# Reading One Face of an HD Domain, Side Chain by Side Chain

The target is an HD domain-containing protein from Hyphomicrobiales; the sequence here may be only one domain of it. HD domains are named for conserved histidine and aspartate residues.

Target sequence: MLHRAAKIAEQAHSGQKDKTGRPYIEHLRRVADAVETLDEKTVAYLHDVVEKGEGWSLERLEQAGFSSSVVAAVDALTKRMDESEQGFICRAASNALARSVKEADLKDNLWQAHQAGLSPARYETGLVVLHGLNASA

The binder is a minibinder of 85 residues, built from five helices.

Starting binder sequence: MSEEEKEILKKFMELIFKILDGDEKAEEEYDKLYEKHPDLARKALKKASKLYKEVHEPFDYKKFSDPKDRKKLLDKFMKYLEEAR

The predicted pose of the binder on its target:
């Protein structure tokens, strides 16, 4: 399943760039490398495919054979219309797979912002919320 | 901590919350204030993270969809900073 997720992400994000001007798939690889389990790495590759990948939906991911837990995590990582960033981070944090991926995603976006000379503020503040919510430890 | 530093921390906390609420103008204001007071910015981020840890148990993300609940959280942050007087 991990290799399938990476293939889907590479195709779905073809021609897209991250904030540093690099291919978007490289952002996804960095996020996948920053998480531990195969399910987390699978979710990392897929986490923006519904939002930014043309023709992908949660239903299509199910039809592609991804487990309900993977699909639920991708859903938790897909921002909804009129959802505050704070509310989005909190929703992602309520799903164990999504939480790990969201932290790695915020850290990578923070790195990208620094590389590109863009404001880090959104990503720093997002990590503030997420790290506070990781109080289960 | 001086009263001026307390006011700057208060401003950082307001900006952090506005950024989390999607206020793009607050991002620019935050960056400018960060340039002037990087140590206070880092202190504000640390305090905000600690407060989120203290106020969320068990976590219910639906509370953050309501602007009134987000305002209550901001009010708690401001009260926390005032207690450092």
């Amino acid at each position: 399943m991990l290799h399938r997720a990476a293939k889907i992400a590479e195709q779905a994000h073809s021609g897209q760039k991250d904030k540093t001007g690099r291919p978007y798939i490289e952002h996804l690889r960095r996020v996948a490398d920053a998480v531990e389990t195969l399910d987390e790495k699978t979710v990392a590759y897929l986490h923006d495919v519904v939002e930014k990948g043309e023709g992908w939906s949660l239903e299509r991911l199910e039809q592609a054979g991804f487990s309900s837990s993977v699909v639920a995590a991708v859903d938790a990582l897909t921002k909804r219309m009129d959802e505050s960033e704070q509310g989005f981070i909190c929703r992602a944090a309520s799903n164990a797979l999504a939480r790990s991926v969201k932290e790695a995603d915020l850290k990578d976006n923070l790195w990208q912002a620094h590389q590109a000379g863009l404001s880090p503020a959104r990503y720093e503040t997002g990590l503030v919320v997420l790290h506070g919510l990781n109080a289960s430890a | 901590m001086s009263e001026e530093e307390k006011e700057i921390l208060k401003k950082f906390m307001e900006l952090i919350f506005k950024i989390l609420d999607g206020d793009e103008k607050a991002e620019e204001e935050y960056d400018k204030l960060y340039e002037k007071h990087p140590d206070l910015a880092r202190k504000a981020l640390k305090k905000a993270s600690k407060l989120y840890k203290e106020v969320h148990e068990p976590f219910d993300y639906k509370k953050f969809s309501d602007p009134k609940d987000r305002k209550k959280l901001l009010d708690k942050f401001m009260k926390y900073l005032e207690e450092a007087r």

The site is a mostly helical face of the target. One stretch runs from E85 to R91, another from P120 to L133, and loop residues such as E83, S84 and S119 lie at the edges. Greasy patches (A121, V128, V129) sit among charged residues (E85, R91, R122, E124).

Nothing here has been measured in a laboratory: the structures are computed, and each verdict on binding comes from how a structure prediction model scores the interface. Each round starts from the best design so far.

## Helices 2 and 4, from E124 to S84

On the binder's helix 2, Y30 packs on the target's A121 and hydrogen-bonds to its E124. Suppose someone claims that Y30N would impair recognition of the target. True?

True: recognition is predicted to be badly impaired, and the starting design remains the best so far. The model finds no trustworthy placement for N30. Asparagine is smaller and lacks an aromatic ring, which probably leaves A121 poorly covered.

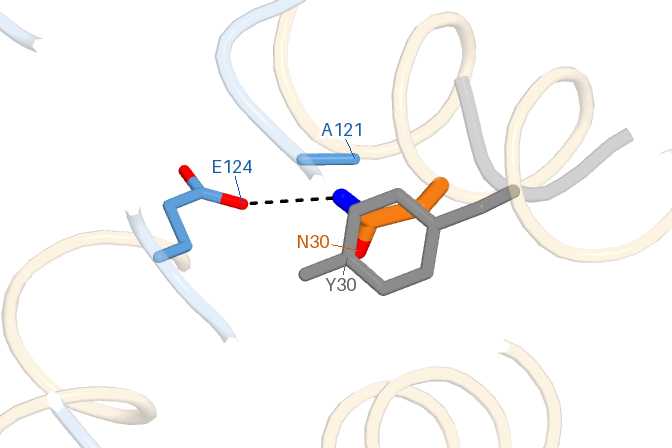
Y30N on the binder, with the old side chain in gray, the new one in orange, and the target's A121 and E124 in blue. Only one of the repeated predictions is pictured each time, with dashes for its possible hydrogen bonds; the text goes by what most predictions agree on, which may be fewer bonds.

On helix 4, Y61 packs on the target's C90 and R91. Would ordering Y61I give a better binder than the one in hand?

No, a worse binder is expected, and the tyrosine stays. I61 still packs on C90, and now on S94, but R91 is lost. Elsewhere, the binder's F64 loses its backbone hydrogen bond to the target's S84, and R70 no longer packs there. The missing aromatic ring is a likely cause.

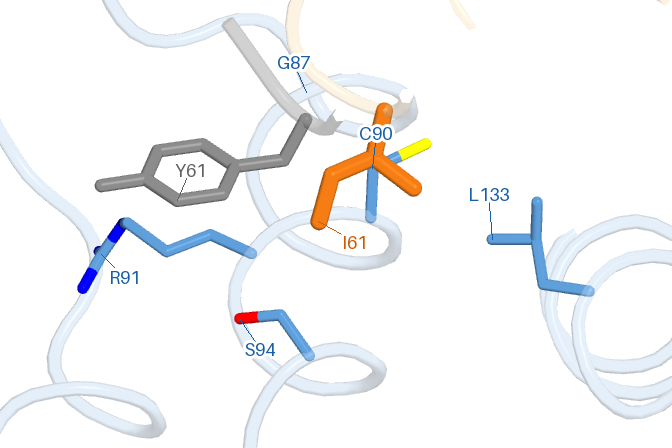
Y61I on the binder, beside the target's G87, C90, R91, S94 and L133.

The same tyrosine can be swapped for something polar. Is the Y61Q variant worse at binding than the best design so far?

Yes, it is predicted to be worse, so it is set aside. Q61 holds no lasting contact with the target. Glutamine is polar and has no ring, so it probably replaces the tyrosine's packing poorly.

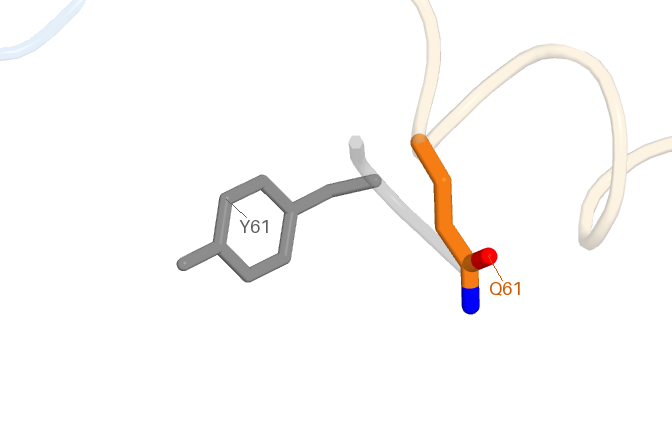
Y61Q on the binder, with the old binder laid onto the new pose and no target residue close enough to draw.

Further along helix 4, F64 packs on the target's Q86 and C90, while its backbone hydrogen-bonds to S84. Does F64M strengthen the binding?

Yes, binding is predicted to strengthen, and F64M becomes part of the best design so far. M64 keeps the backbone bond to S84 and packs on Q86 and G87. Elsewhere, K53 gains a backbone-to-backbone bond with the target's G132. Methionine is still greasy but more flexible than phenylalanine, which may help it settle here.

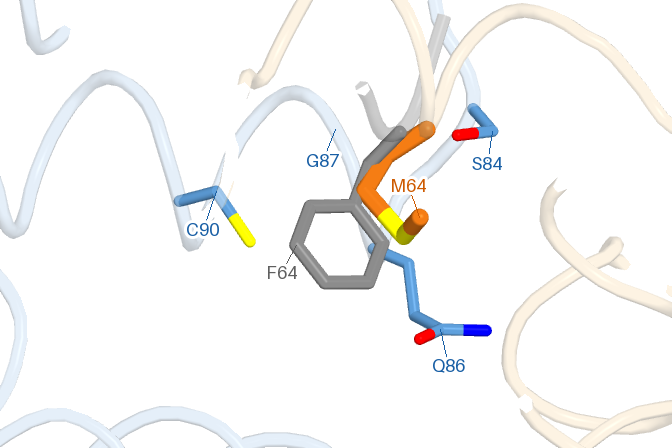
F64M on the binder, beside the target's S84, Q86, G87 and C90.

## Helices 1 to 3, across A121 to G132

Three residues change together in I19H + L20V + D31E. On helix 1, I19 packs on the target's A121, R122 and T125; L20 packs on Q86, T125 and V129 and shares a backbone-to-backbone bond with E85. On helix 2, D31 hydrogen-bonds to S119. Should we worry that this wrecks binding?

Yes, binding is predicted to worsen greatly, and none of the three is kept. The model places none of the new side chains with confidence. Polar histidine on a greasy patch is a plausible culprit, but the round cannot separate the three.

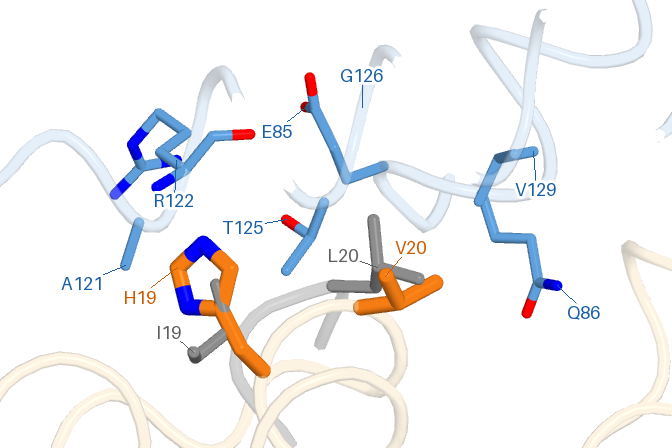
I19H and L20V on the binder, beside the target's E85, Q86, A121, R122, T125, G126 and V129.

On helix 3, K53 packs on the target's G132 and bonds to it backbone to backbone. Here is a claim: K53H would impair recognition. True?

True, and the predicted loss is large, so the lysine stays. Yet H53 still packs on G132, and its side chain now hydrogen-bonds to that residue's backbone. Elsewhere, I19 loses R122 and Y61 loses G87. Histidine is shorter than lysine and less reliably charged, which may be what hurts.

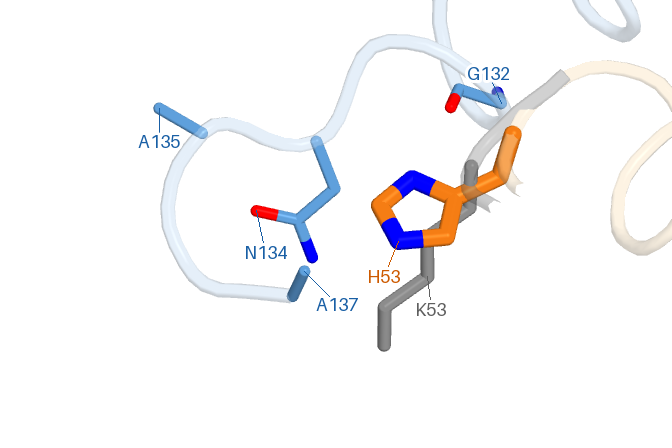
K53H on the binder, beside the target's G132, N134, A135 and A137.

Back on helix 1, I19 packs on the target's A121, R122 and T125. Would ordering I19V give a better binder than the current best?

Yes, a better binder is predicted, and I19V is carried forward. V19 keeps all three contacts. Elsewhere, D31 packs on the target's S119, and the side chain of S65 hydrogen-bonds to the backbone of S84. Valine is slightly smaller yet just as greasy in kind, which seems to suit this spot.

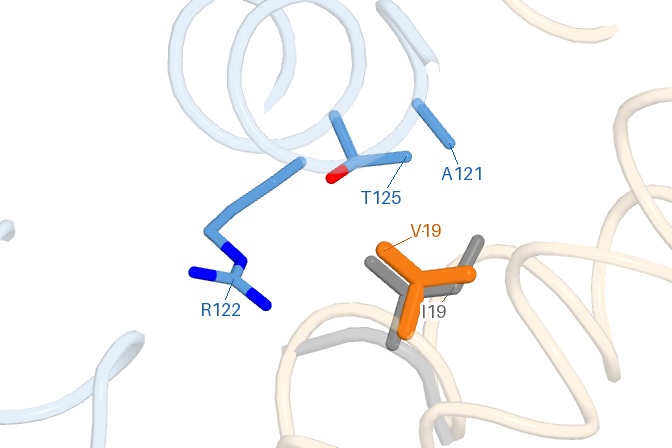
I19V on the binder, beside the target's A121, R122 and T125.

Another trio arrives: I16N + D31E + Y61L. I16 packs on the target's T125; D31 packs on S119 and hydrogen-bonds to it; Y61 packs on G87, C90 and R91 and hydrogen-bonds to R80. Is this variant worse than the best design so far?

Yes, far worse by prediction, and all three are dropped. None of the new side chains gets a dependable position. The trio removes a greasy residue and an aromatic one, either of which could matter, but the blame cannot be divided.

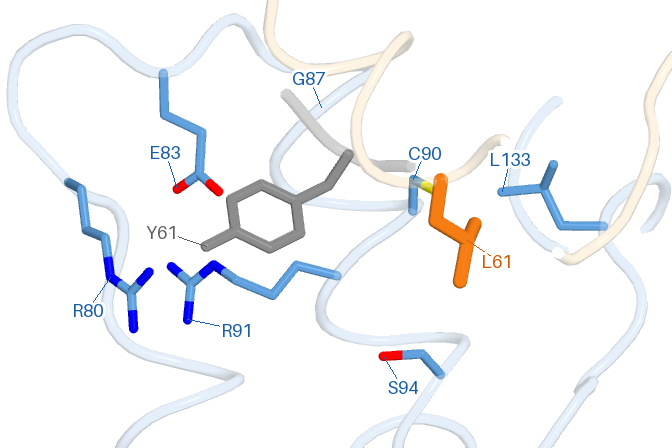
Y61L from this round, laid onto the earlier design's pose, beside the target's R80, E83, G87, C90, R91, S94 and L133.

On helix 3, A48 only grazes the target's V128. Does A48G strengthen binding?

No, binding is predicted to weaken greatly, and the alanine stays. G48 grazes V128 just as before. Nearby, S49 gains contacts with V128 and H131, while V19 loses R122, L20 loses Q86 and Y52 loses V128. This mixed exchange does not clearly explain the drop; glycine's tendency to loosen helices is one possibility.

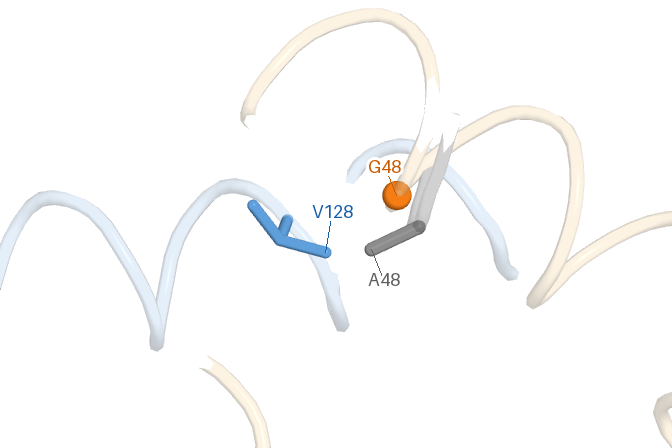
A48G on the binder, beside the target's V128.

## The loop before helix 4, and its first turns

In the loop leading to helix 4, D60 barely reaches the target's C90. D60N is a small replacement in size; should we worry that it might wreck binding?

Yes, a large loss is predicted, and the aspartate stays. N60 has no stable contact with the target, and S65 loses its bond to the backbone of S84. So slight a change in contacts does not account for the size of the drop, though the lost negative charge may play a part.

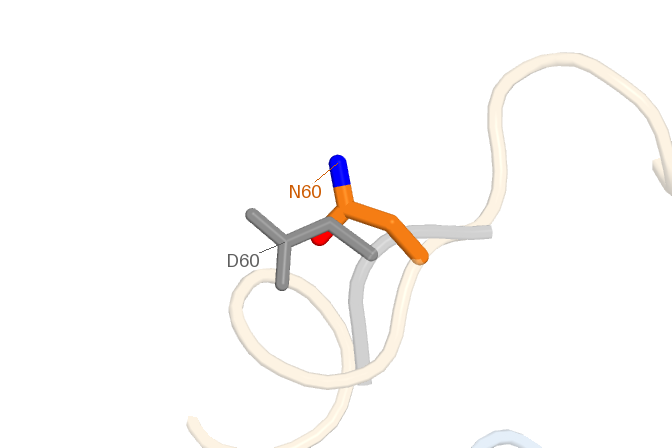
D60N on the binder, with no target residue close enough to draw.

The side chain of S65, on helix 4, hydrogen-bonds to the backbone of the target's S84. Consider the claim that S65E would impair recognition. True?

Not true; recognition is predicted to hold about steady, and the best design so far keeps its serine. E65 sits near the target's E83, which has the same charge, and R70 loses its contacts with S84 and Q86. Gains elsewhere, such as L20 packing on E85 and M64 on G87, may offset this.

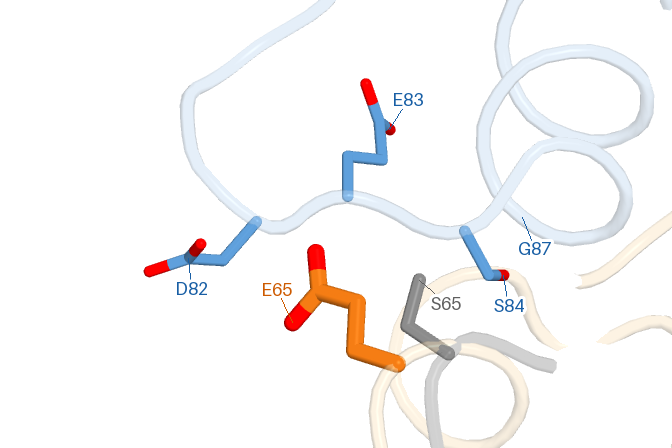
S65E on the binder, beside the target's D82, E83, S84 and G87.

Earlier in the loop, H56 just brushes the target's N134. Would ordering H56I give a better binder?

No, a far worse one is expected, and the histidine stays. I56 just brushes L133 instead. Elsewhere, K53 loses its backbone bond with G132, Y52 loses V128 and Y61 loses G87, although S49 and M64 gain contacts. Swapping a polar residue for a greasy one may disturb the loop, but the contacts do not settle it.

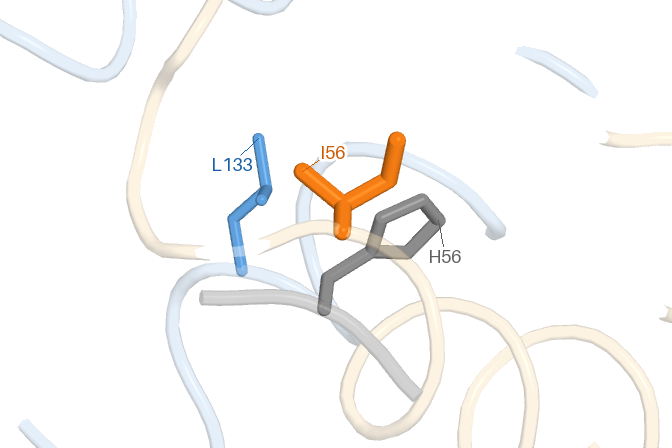
H56I on the binder, beside the target's L133.

## Helices 1 to 3 again, around V128

Next comes D31R + L45Y + A48H. D31 packs on the target's S119 and hydrogen-bonds to it, L45 packs on V128, and A48 grazes V128. Is the variant worse than the best design so far?

Yes, it is predicted to be far worse, and nothing is carried forward. No new side chain has a reliable pose. Two of the replacements are much bulkier than what they replace, so crowding is possible, but the three effects cannot be untangled.

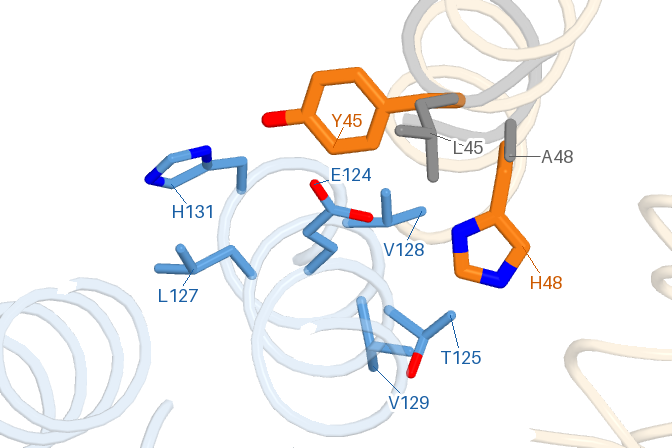
L45Y and A48H from this round, laid onto the earlier design's pose, beside the target's E124, T125, L127, V128, V129 and H131.

L20, on helix 1, packs on the target's Q86, T125 and V129. Does L20Y, changed alone, strengthen binding?

No, binding is predicted to become much weaker, and the leucine stays. The model cannot place Y20 with confidence. Tyrosine is larger and carries a polar hydroxyl, so it probably fits badly where leucine packs.

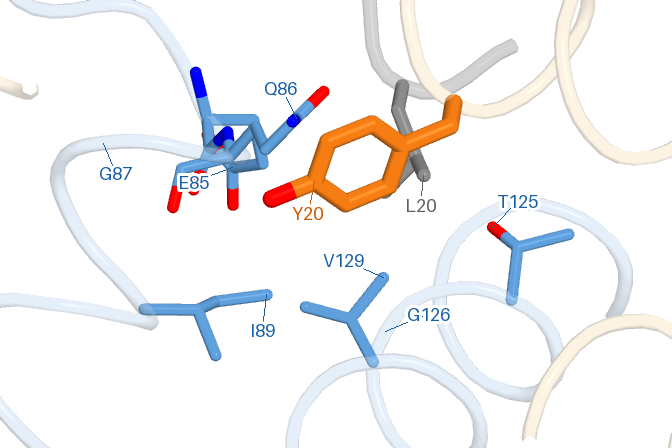
L20Y on the binder, beside the target's E85, Q86, G87, I89, T125, G126 and V129.

On helix 2, Y34 touches the target's E124 only lightly. Y34F removes just a hydroxyl; is there reason to worry?

Yes, a large loss is predicted, and the tyrosine stays. F34 touches E124 as lightly as before, while V19 loses R122 and S65 loses its bond to S84. The hydroxyl evidently matters to the model, but these contacts do not show why.

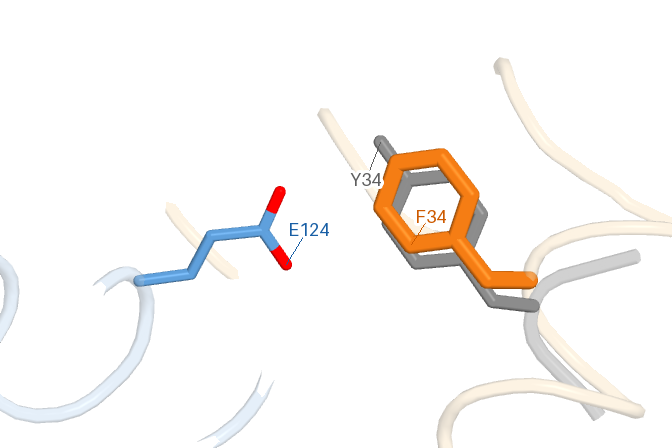
Y34F on the binder, beside the target's E124.

## The loop and helix 3, near G132

P58, in the loop, makes no steady contact with the target. The claim: P58M would impair recognition. True?

True, with a large predicted loss, and the proline stays. M58 has no steady contact either, but V19 loses R122, K53 loses its backbone bond with G132, and Y61 loses G87. Proline is rigid and methionine is not, so a loosened loop may be the cause.

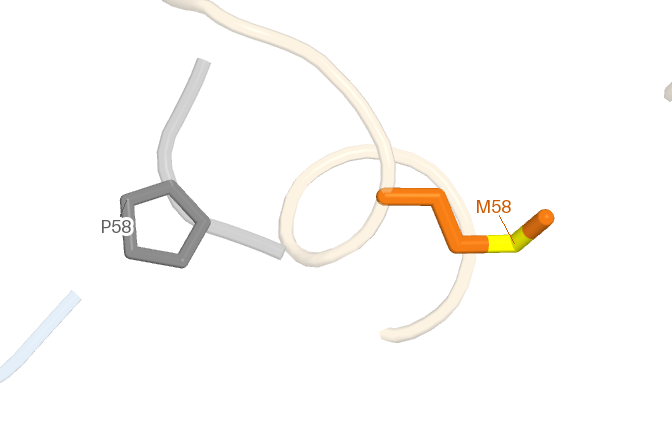
P58M on the binder, with the old binder laid onto the new pose and no target residue close enough to draw.

K53 still packs on the target's G132 and bonds to it backbone to backbone, but the design around it now has V19. Would ordering K53H give a better binder this time?

No, a worse binder is predicted, and the lysine stays again. H53 packs on G132 and A135, and its side chain hydrogen-bonds to the backbone of G132. Y61 loses G87 and S65 loses S84. As before, the weaker positive charge may count against histidine.

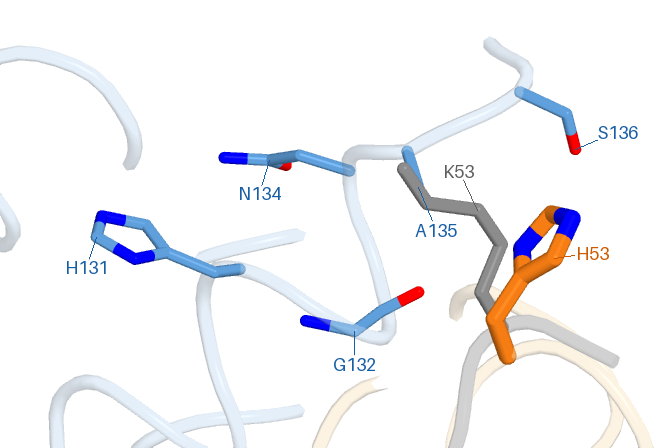
K53H on the binder, beside the target's H131, G132, N134, A135 and S136.

Now M13L + E24K + K53R. M13 and E24 make no steady contact with the target, while K53 has its packing and backbone bond at G132. Is this variant worse than the best design so far?

No, it is predicted to be better, and all three replacements are carried forward. L13 and K24 still touch nothing steadily, and R53 only skims H131, G132 and A135. L20 gains E85, S49 bonds to the backbone of V128 and S65 packs on E83, while E27 loses its salt bridge with R122. Arginine does keep lysine's positive charge, but the gain cannot be assigned to any one of the three.

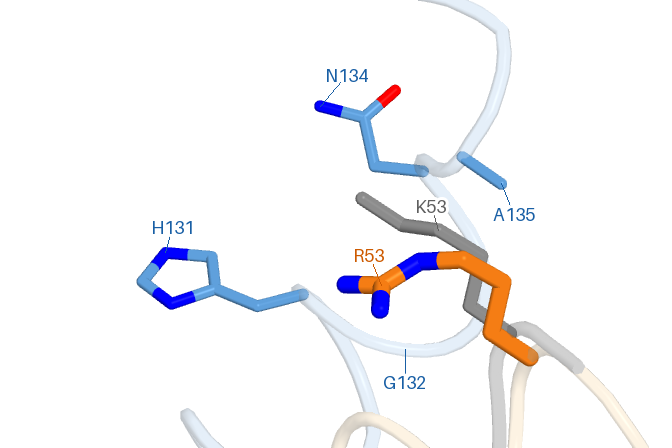
K53R on the binder, beside the target's H131, G132, N134 and A135.

## Helix 4, beside R91

Y61 packs on the target's G87, C90 and R91. Does Y61F strengthen binding?

No, binding is predicted to stay about the same, and the tyrosine is retained. F61 packs on the same three residues. The ring remains and only the hydroxyl goes, which suggests that the ring does most of the work.

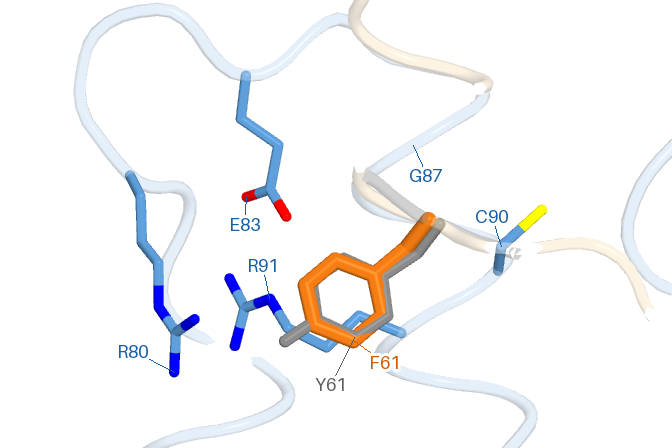
Y61F on the binder, beside the target's R80, E83, G87, C90 and R91.

The overall best is therefore the design carrying M13L, I19V, E24K, K53R and F64M, predicted to bind far better than the start.

Final binder sequence: MSEEEKEILKKFLELIFKVLDGDKKAEEEYDKLYEKHPDLARKALKKASKLYREVHEPFDYKKMSDPKDRKKLLDKFMKYLEEAR

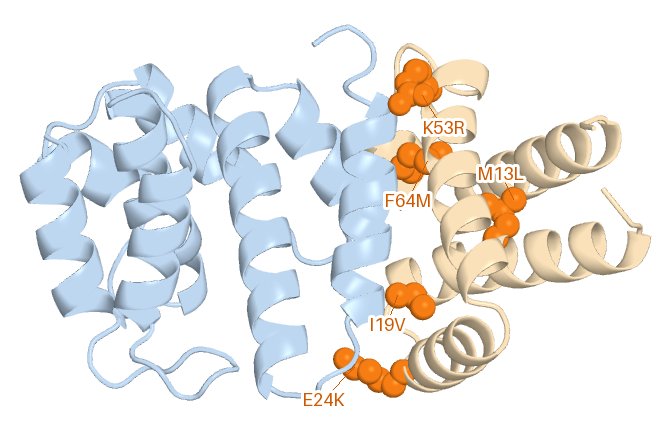
The whole final complex, with the target in pale blue, the binder in pale orange, and the side chains that differ from the start as orange spheres.

## What this target wants from a binder

The predictions favor a greasy helix 1 against the target's A121, T125 and V129. Valine does well at 19 and leucine at 20, where tyrosine alone is far worse. I16 also packs here, though asparagine was tried there only in company.

On helix 2, they favor tyrosine at 30, reaching A121 and E124. D31 meets S119, but it was only ever changed alongside other residues, so its own weight is unknown.

On helix 4, position 61 wants an aromatic ring against G87, C90 and R91: phenylalanine matches tyrosine, while isoleucine and glutamine fall behind. Methionine is favored over phenylalanine at 64, and position 65 accepts serine or glutamate.

At 53, near G132, a long, positively charged side chain looks safest. Histidine loses twice, while arginine's success came with two other replacements.

What to avoid is trading greasy or aromatic contacts for small polar ones, and treating quiet positions as free. Y34, A48, H56, P58 and D60 touch the target lightly or not at all, yet each single replacement tried there is predicted to cost a great deal.